The binder covers a tyrosine-rich surface of a bacterial PadR-family transcription regulator, where helices meet neighbouring strands that carry charged side chains.

Target sequence: MNTKNYFLSGVTELLILAILSKKDAYVYEIVKIINNESQDAFSLSLNTIYASTYKLENERKISEYSKRVGKKRTRVYYHIEEAGLEYLYDLMNNYRIITSKVNDILDLFTDDELNMGGHSNNE

The starting design is a helical minibinder of 63 residues: EENDELTEEEIDDKLQEIFRLFKMLVARNGGRNADEMLKTLMMMMEVFSLSTVIEILKELIAQ

Backbone model:
């Protein structure tokens, strides 16, 4: 597993739920949105997204429905449920906090230890 | 090889069928061992073509 996929494994559900909070979508559409918006920096597969939607559906965070597309094709769409929205907001909040704190720690080791106290913040 | 020649939409159609069949197997097993069954399915999809996985799942359901 390359380092990009290592980090992606922790945010896959966040990205799926964020997309579904704006529109119902099928799995191929979700993969396309992620890959296009990341300018193909990610290598998320359809397999990975299907496994994640399966788990989210079992947890009742999303639901599926079938829709006819074209003459005889059926496409499975996903809809985010209330529990999924609550989970999304929790994931978003924790993601923001954790990334901020990780950056704070990394800055300690990329900056000179003497420079850490340079913030003159009396607030 | 077979997967390499398929469009993304065709791959999605096959995965959609795979997960439909997989859910049937999990339900028949009463939901037991679902996590281990999913890990096995993911491994199968890394080793076999999607068409082969569909045939294996259909055979398991027929038992």
């Amino acid at each position: 597993m390359n380092t990009k996929n290592y980090f992606l494994s922790g945010v896959t559900e966040l990205l799926i739920l964020a997309i579904l909070s704006k529109k119902d979508a099928y799995v191929y559409e979700i993969v396309k949105i992620i890959n296009n918006e990341s300018q193909d920096a990610f290598s998320l597969s359809l397999n990975t997204i299907y496994a994640s939607t399966y788990k989210l559906e079992n947890e009742r965070k999303i639901s599926e429905y079938s829709k006819r597309v074209g003459k005889k094709r059926t496409r499975v769409y996903y809809h985010i449920e209330e529990a999924g929205l609550e989970y999304l907001y929790d994931l978003m909040n924790n993601y923001r906090i954790i990334t901020s704190k990780v950056n704070d720690i990394l800055d300690l080791f990329t900056d000179d230890e003497l420079n850490m106290g340079g913030h003159s913040n009396n607030e | 090889e077979e997967n390499d020649e398929l469009t993304e939409e065709e791959i999605d159609d096959k995965l959609q069928e795979i997960f439909r069949l997989f859910k049937m197997l999990v339900a028949r097993n009463g939901g037991r061992n679902a996590d281990e069954m999913l890990k096995t399915l993911m491994m199968m999809m890394e080793v076999f073509s999607l068409s082969t996985v569909i045939e294996i799942l259909k055979e398991l359901i027929a038992q």

Every structure and binding outcome described here comes from computation, and none has been measured. Each mutant is built on the baseline, the best design up to that point, and compared with it.

## L38Q

Binder Leu38, in helix 2, rests against target Tyr54 and Lys55. What happens with glutamine here?

Prediction: The mutant ranks worse. Gln38 keeps the Tyr54 contact and hydrogen-bonds to the backbone of target Ala51, but loses Lys55. The new bond probably does not make up for the lost nonpolar packing.

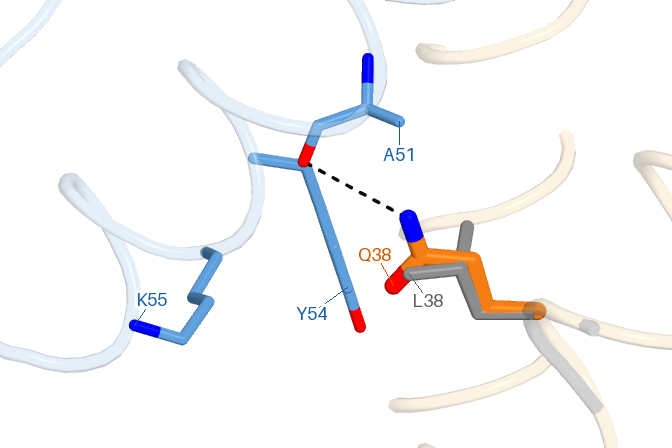
L38Q beside target Ala51, Tyr54 and Lys55, with the old side chain gray, the new one orange and target residues blue. Here and below, any dashes link polar atoms that lie close in one sampled model; the text goes by what most predictions agree on, which may be fewer bonds.

## L50Y

Binder Leu50, in helix 3, has no consistent contact with the target. Does tyrosine make a difference?

Prediction: Predicted affinity increases greatly, and L50Y enters the baseline. Binder Tyr50 lies against target Asn47 and hydrogen-bonds to it. Its longer, hydroxyl-tipped side chain apparently reaches a partner that leucine cannot.

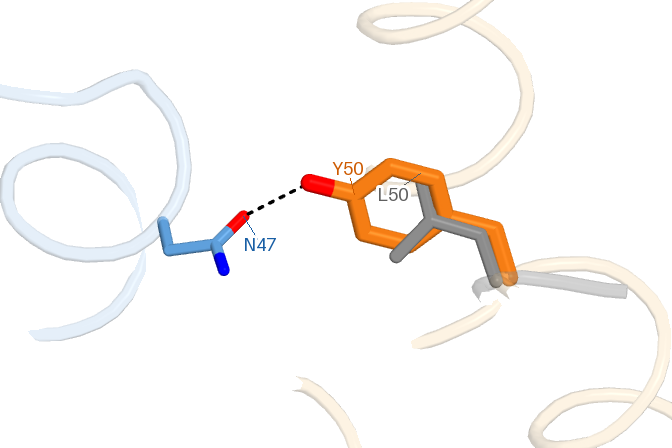
L50Y with target Asn47.

## D12A+F19W

In helix 1, binder Asp12 touches target Tyr28 and hydrogen-bonds to target Tyr50, while binder Phe19 covers target Tyr50, Ala51 and Tyr54. How do alanine and tryptophan compare?

Prediction: They rank far worse. Trp19 keeps the same partners, but Ala12 touches only target Arg75. Losing the aspartate's hydrogen bonding is a plausible cause, though the bulkier ring may contribute.

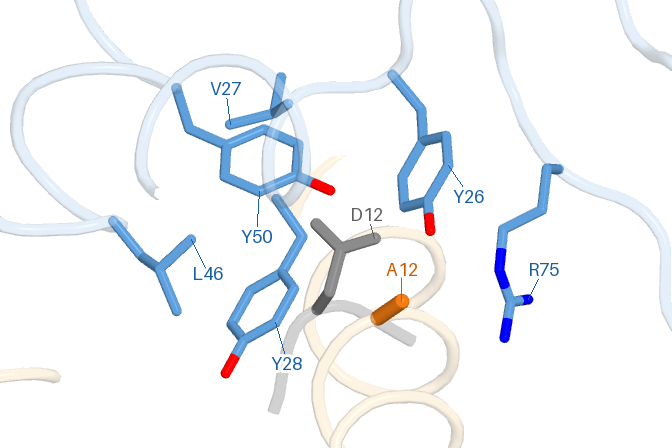
D12A with target Tyr28, Leu46, Tyr50 and Arg75.

## M45L

Binder Met45, in helix 2, leans on target Asn47. What does leucine do in its place?

Prediction: M45L is predicted to stabilize the complex and is carried forward. Leu45 only grazes Asn47, so the contacts do not explain the gain. A less flexible side chain that favors helices may support the binder's fold.

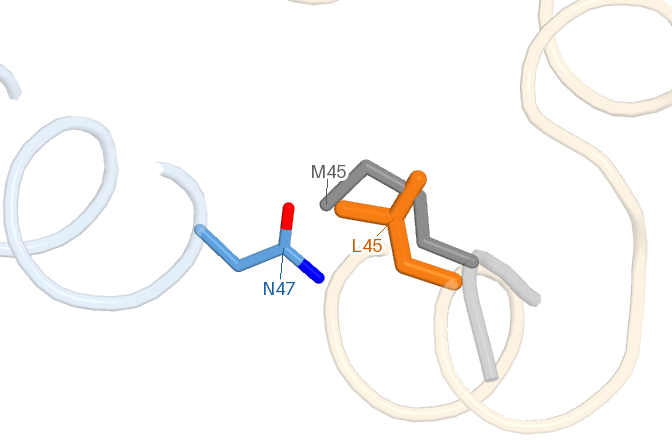
M45L with target Asn47.

## F22M+L45A

Binder Phe22, in helix 1, meets target Tyr54, and binder Leu45 brushes target Asn47. Can methionine and alanine stand in?

Prediction: Predicted affinity decreases sharply. Met22 still meets Tyr54, but Ala45 makes no lasting contact, and binder Met42 and Tyr50 lose packing against target Ala51 and Asn47, respectively. Either the missing ring or the smaller residue could loosen this patch.

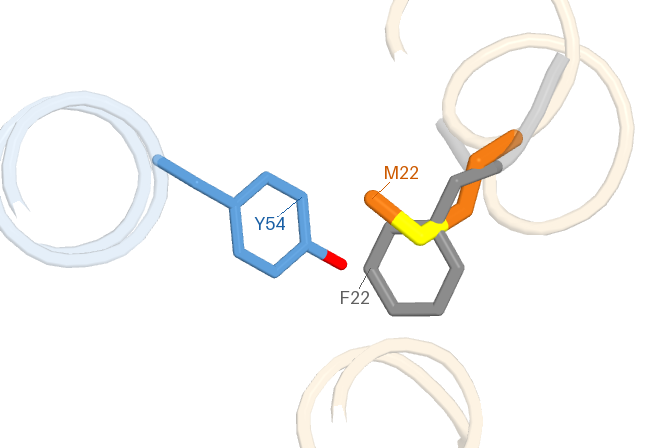
F22M with target Tyr54.

## L15S+Q16A

In helix 1, binder Leu15 contacts target Leu46, Asn47 and Tyr50, while binder Gln16 hydrogen-bonds to the backbone of target Thr74 and Val76. What follows when both shrink?

Prediction: The pair is predicted to destabilize the complex severely. Both new residues touch only target Tyr50. Lost nonpolar packing and lost bonds to the strand are both likely costs, and this mutant cannot separate them.

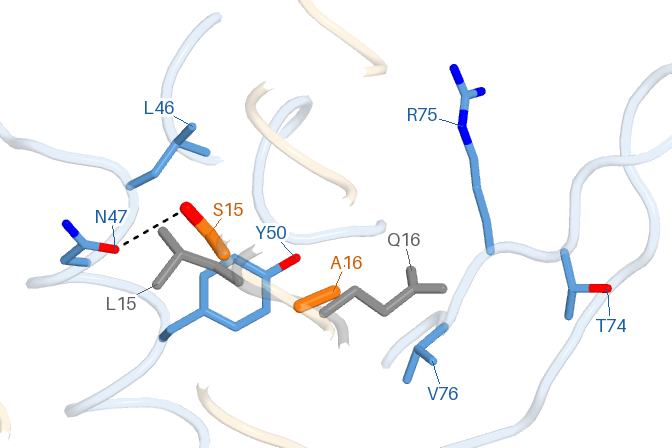
L15S+Q16A with target Leu46, Asn47, Tyr50, Thr74 and Val76.

## E5G

Binder Glu5 sits in a loop without a regular target partner. Does glycine alter the result?

Prediction: The ranking is about the same, and the baseline keeps Glu5. Gly5 finds no partner either, suggesting that this position contributes little to the interface.

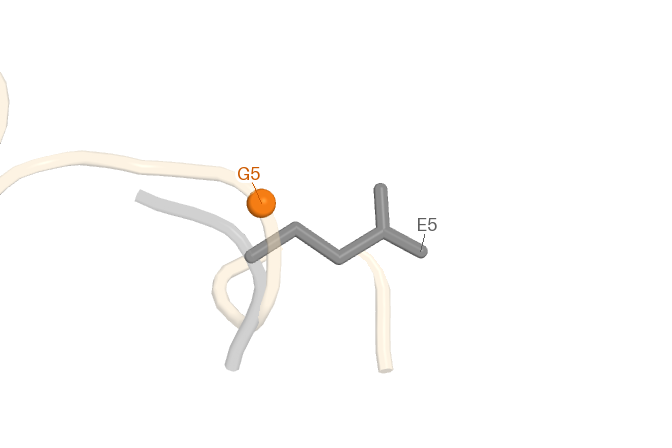
E5G, with no target residue near enough to show.

## E9H+L45T

Binder Glu9, in helix 1, lies against target Tyr28, and binder Leu45 skims target Asn47. How do histidine and threonine fare?

Prediction: This mutant ranks much worse. Both contacts persist, although binder Tyr50 loses its packing against Asn47. Removing a negative charge near target Arg73 and Arg75 may hurt, as may threonine's poorer fit in a helix.

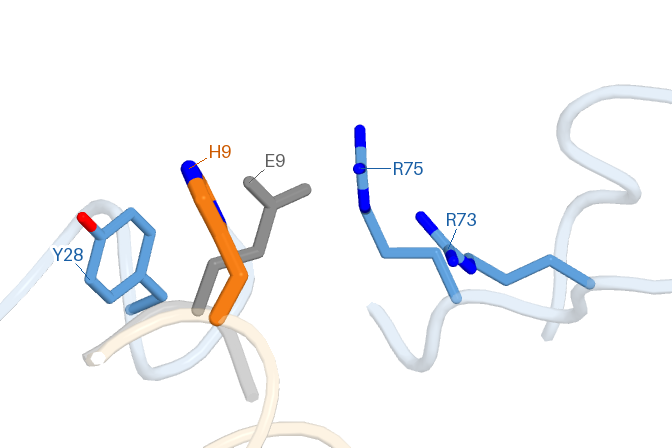
E9H with target Tyr28, Arg73 and Arg75.

## F19L+F22G

Binder Phe19 spans target Tyr50, Ala51 and Tyr54, and binder Phe22 joins it at Tyr54. What if they become leucine and glycine?

Prediction: Predicted affinity decreases steeply. The binder cannot be placed reliably, so its new contacts are unknown. The rings probably supply important packing, and glycine may also weaken helix 1.

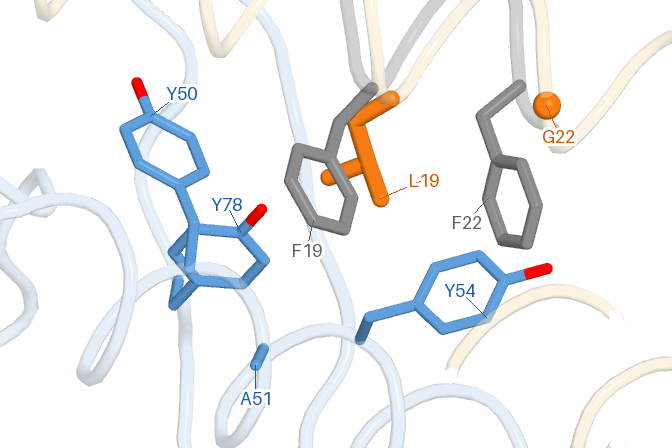
F19L+F22G with target Tyr50, Ala51, Tyr54 and Tyr78.

## E8L+L45A

Binder Glu8, in helix 1, touches target Tyr28, while binder Leu45 just reaches target Asn47. What is the effect of leucine and alanine, respectively?

Prediction: The combination ranks worse. Leu8 adds target Leu46 to its Tyr28 contact, and Ala45 still grazes Asn47. These contacts offer no clear explanation for the decline.

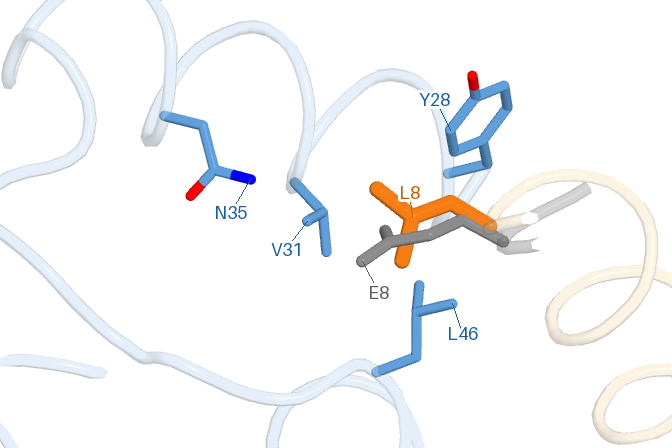
E8L with target Tyr28, Val31, Asn35 and Leu46.

## K23L

Binder Lys23, in helix 1, lies along target Tyr54 and forms salt bridges with target Glu57 and Glu64. How does leucine perform here?

Prediction: K23L is predicted to destabilize the complex greatly, and no dependable binding arrangement emerges. Leucine can mimic lysine's nonpolar stem but not its charged tip, so losing the salt bridges is the likely cause.

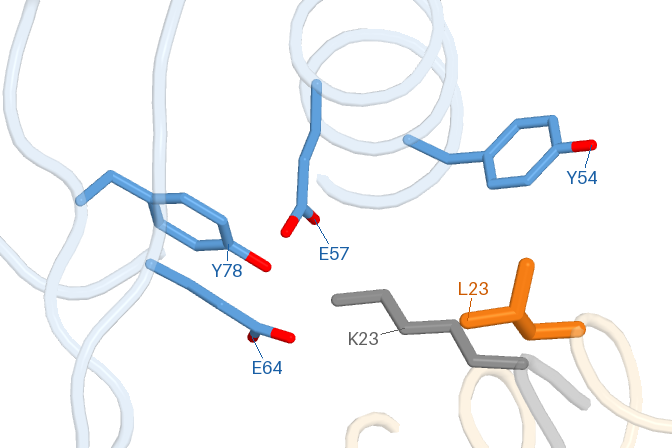
K23L with target Tyr54, Glu57, Glu64 and Tyr78.

## F22Y+L45E

Binder Phe22 contacts target Tyr54, and binder Leu45 lightly touches target Asn47. What happens when both become more polar?

Prediction: The result ranks far worse. Tyr22 stays against Tyr54 and Glu45 hydrogen-bonds to Asn47, but binder Glu9, Ile11 and Asp12 each lose some packing. Accommodating the polar groups may disturb how helix 1 sits.

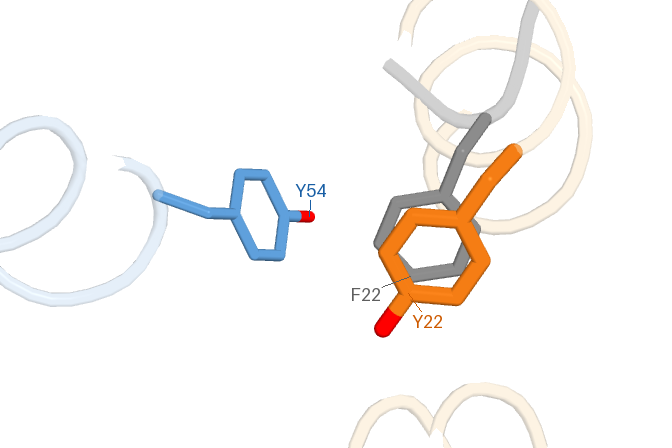
F22Y with target Tyr54.

## E1N

Binder Glu1, in the loop that begins the chain, makes no persistent target contact. Does asparagine change anything?

Prediction: Predicted affinity is essentially unchanged, and the baseline stays as it is. Asn1 also lacks a target partner, which probably accounts for the tolerance.

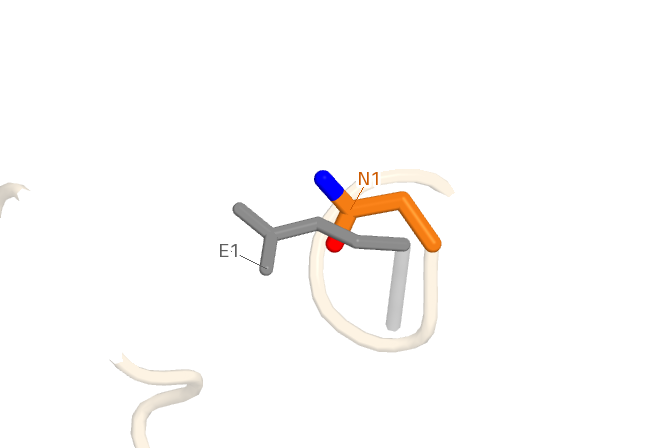
E1N, with no target residue close enough to draw.

## E9A+F22Y

Binder Glu9 rests on target Tyr28, and binder Phe22 on target Tyr54. How do alanine and tyrosine rank together?

Prediction: They rank much worse than the baseline. Ala9 scarcely reaches Tyr28, while Tyr22 retains Tyr54. The lost acidic side chain, the added hydroxyl or both could be responsible.

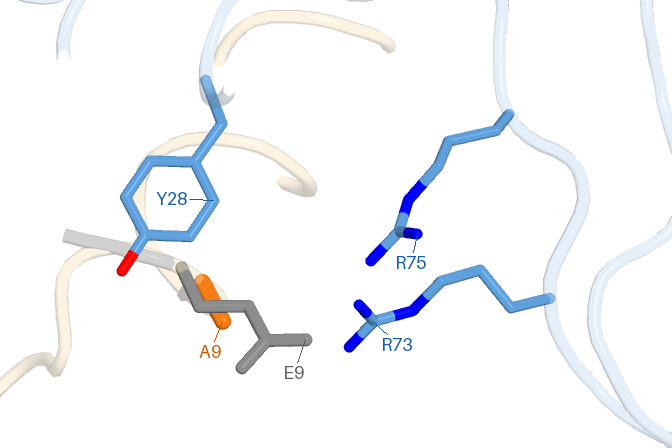
E9A with target Tyr28, Arg73 and Arg75.

## E8V+I11Y

In helix 1, binder Glu8 meets target Tyr28 and binder Ile11 meets target Leu46. What do valine and tyrosine bring?

Prediction: Predicted affinity decreases by a wide margin. Val8 keeps Tyr28, but Tyr11 makes only glancing contact with Leu46. Valine's low preference for helices or an awkward fit of the ring may be the cause.

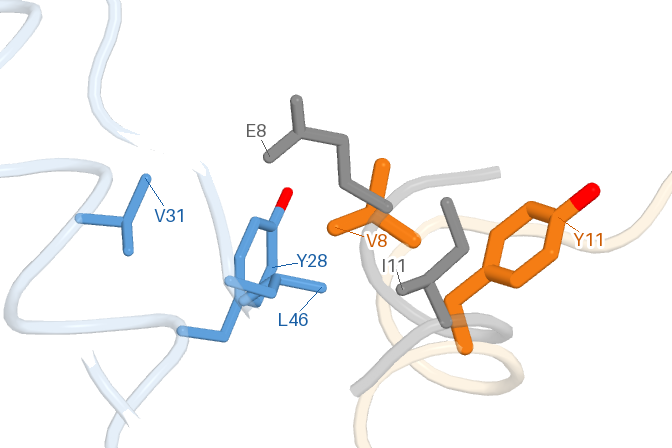
E8V+I11Y with target Tyr28, Val31 and Leu46.

## E9F+Y50W

Binder Glu9 touches target Tyr28, and binder Tyr50 hydrogen-bonds to target Asn47. How does the complex respond to phenylalanine and tryptophan?

Prediction: These substitutions are predicted to destabilize it strongly. Trp50 keeps a hydrogen bond to Asn47, but the binder shifts, with Phe9 against target Val69, Arg73, Thr74 and Arg75. Binder Asp12 loses contacts with target Tyr28 and Tyr50, suggesting that the new placement sacrifices more useful interactions.

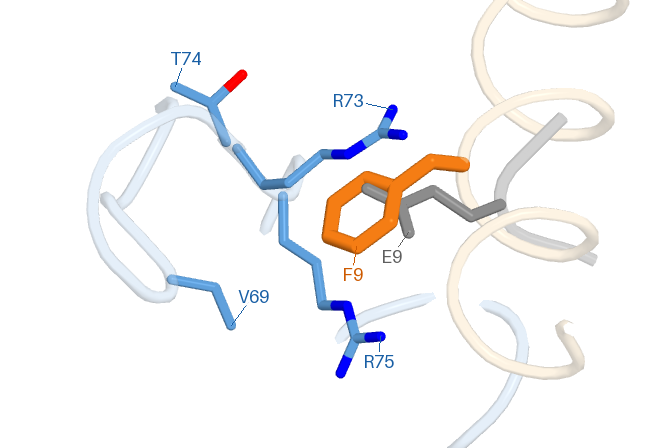
E9F with target Val69, Arg73, Thr74 and Arg75, the old binder overlaid on the new pose.

## E1N+I11K

Binder Glu1 has no regular partner, while binder Ile11 sits against target Leu46. What results from asparagine and lysine?

Prediction: The mutant ranks better, and both substitutions join the baseline. Asn1 remains free of the target, and Lys11 only brushes Leu46. Since E1N alone is neutral, I11K probably supplies the gain, though its contacts do not explain it. Lysine might pair favorably with nearby acidic residues in its own helix.

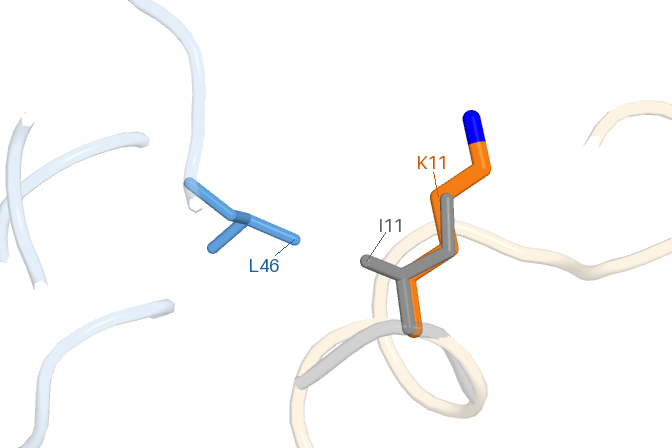
I11K with target Leu46.

## D12S+Y50R

Binder Asp12 nestles among target Tyr28, Leu46 and Tyr50, hydrogen-bonding to the last and to the Tyr28 backbone. The binder's own Tyr50 bonds to target Asn47. Can serine and arginine take these roles?

Prediction: Predicted affinity decreases greatly. Ser12 retains Leu46 and the bonds to target Tyr50 but loses Tyr28, while Arg50 hardly contacts Asn47. Either weakened attachment could account for the drop.

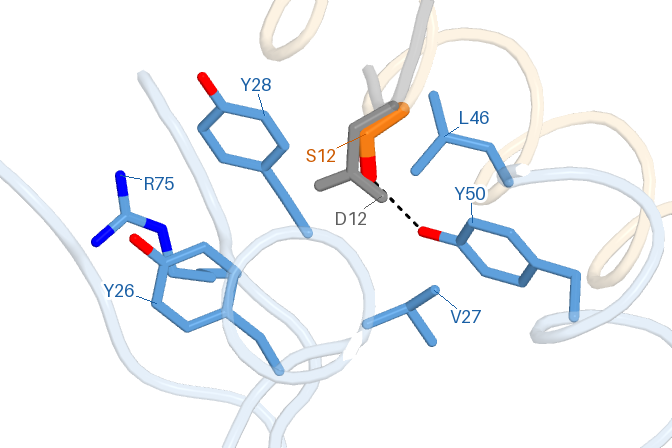
D12S with target Tyr28, Leu46, Tyr50 and Arg75.

## L15I

Binder Leu15 fits against target Leu46, Asn47 and Tyr50. How does its isomer, isoleucine, compare?

Prediction: L15I ranks worse. Ile15 keeps the other partners but loses Asn47, and binder Tyr50 also loses its packing there. Branching closer to the backbone seems to suit this surface less well.

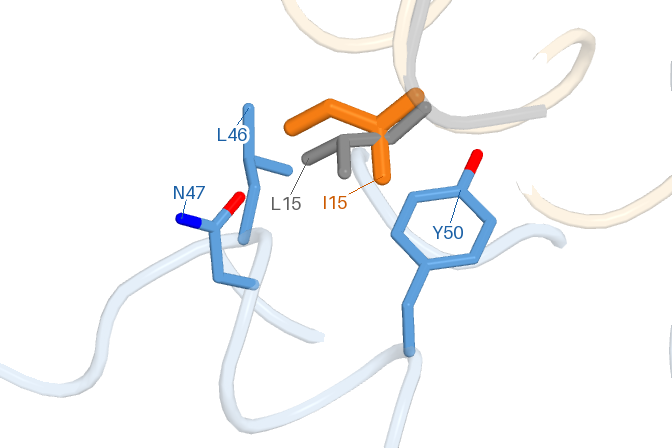
L15I with target Leu46, Asn47 and Tyr50.

## What the predictions favor

The best design carries E1N+I11K+M45L+L50Y and ranks far better than the start.

Its sequence is: NENDELTEEEKDDKLQEIFRLFKMLVARNGGRNADEMLKTLMMMLEVFSYSTVIEILKELIAQ

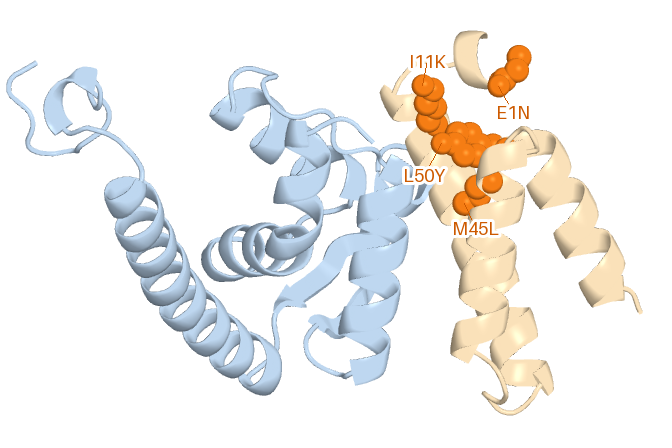
The final complex, with the target pale blue, the binder pale orange and side chains that differ from the start as orange spheres.

Binder helix 1 carries most of the modelled interface. Single substitutions favor Lys23, whose positive charge meets target Glu57 and Glu64, and Leu15, whose shape fits target Leu46, Asn47 and Tyr50. Paired substitutions give less direct support to aromatic Phe19 and Phe22 against target Tyr54, Asp12 bonding to target Tyr28 and Tyr50, Gln16 bonding to the target's strand backbone, and acidic Glu9 near target Arg73 and Arg75.

Elsewhere on the binder, the predictions favor nonpolar Leu38 against target Tyr54 and a tyrosine at position 50 that offers target Asn47 both a ring and a hydrogen bond. They also prefer binder Leu45 and probably Lys11, despite little target contact, while loop positions 1 and 5 tolerate the substitutions tried.

The predictions argue against removing the charge at binder position 23, stripping the aromatic pair or shortening the hydrogen-bonding side chains of helix 1. They also discourage trading packing for a hydrogen bond: mutants carrying Gln38 or Glu45 gain such a bond and still rank worse.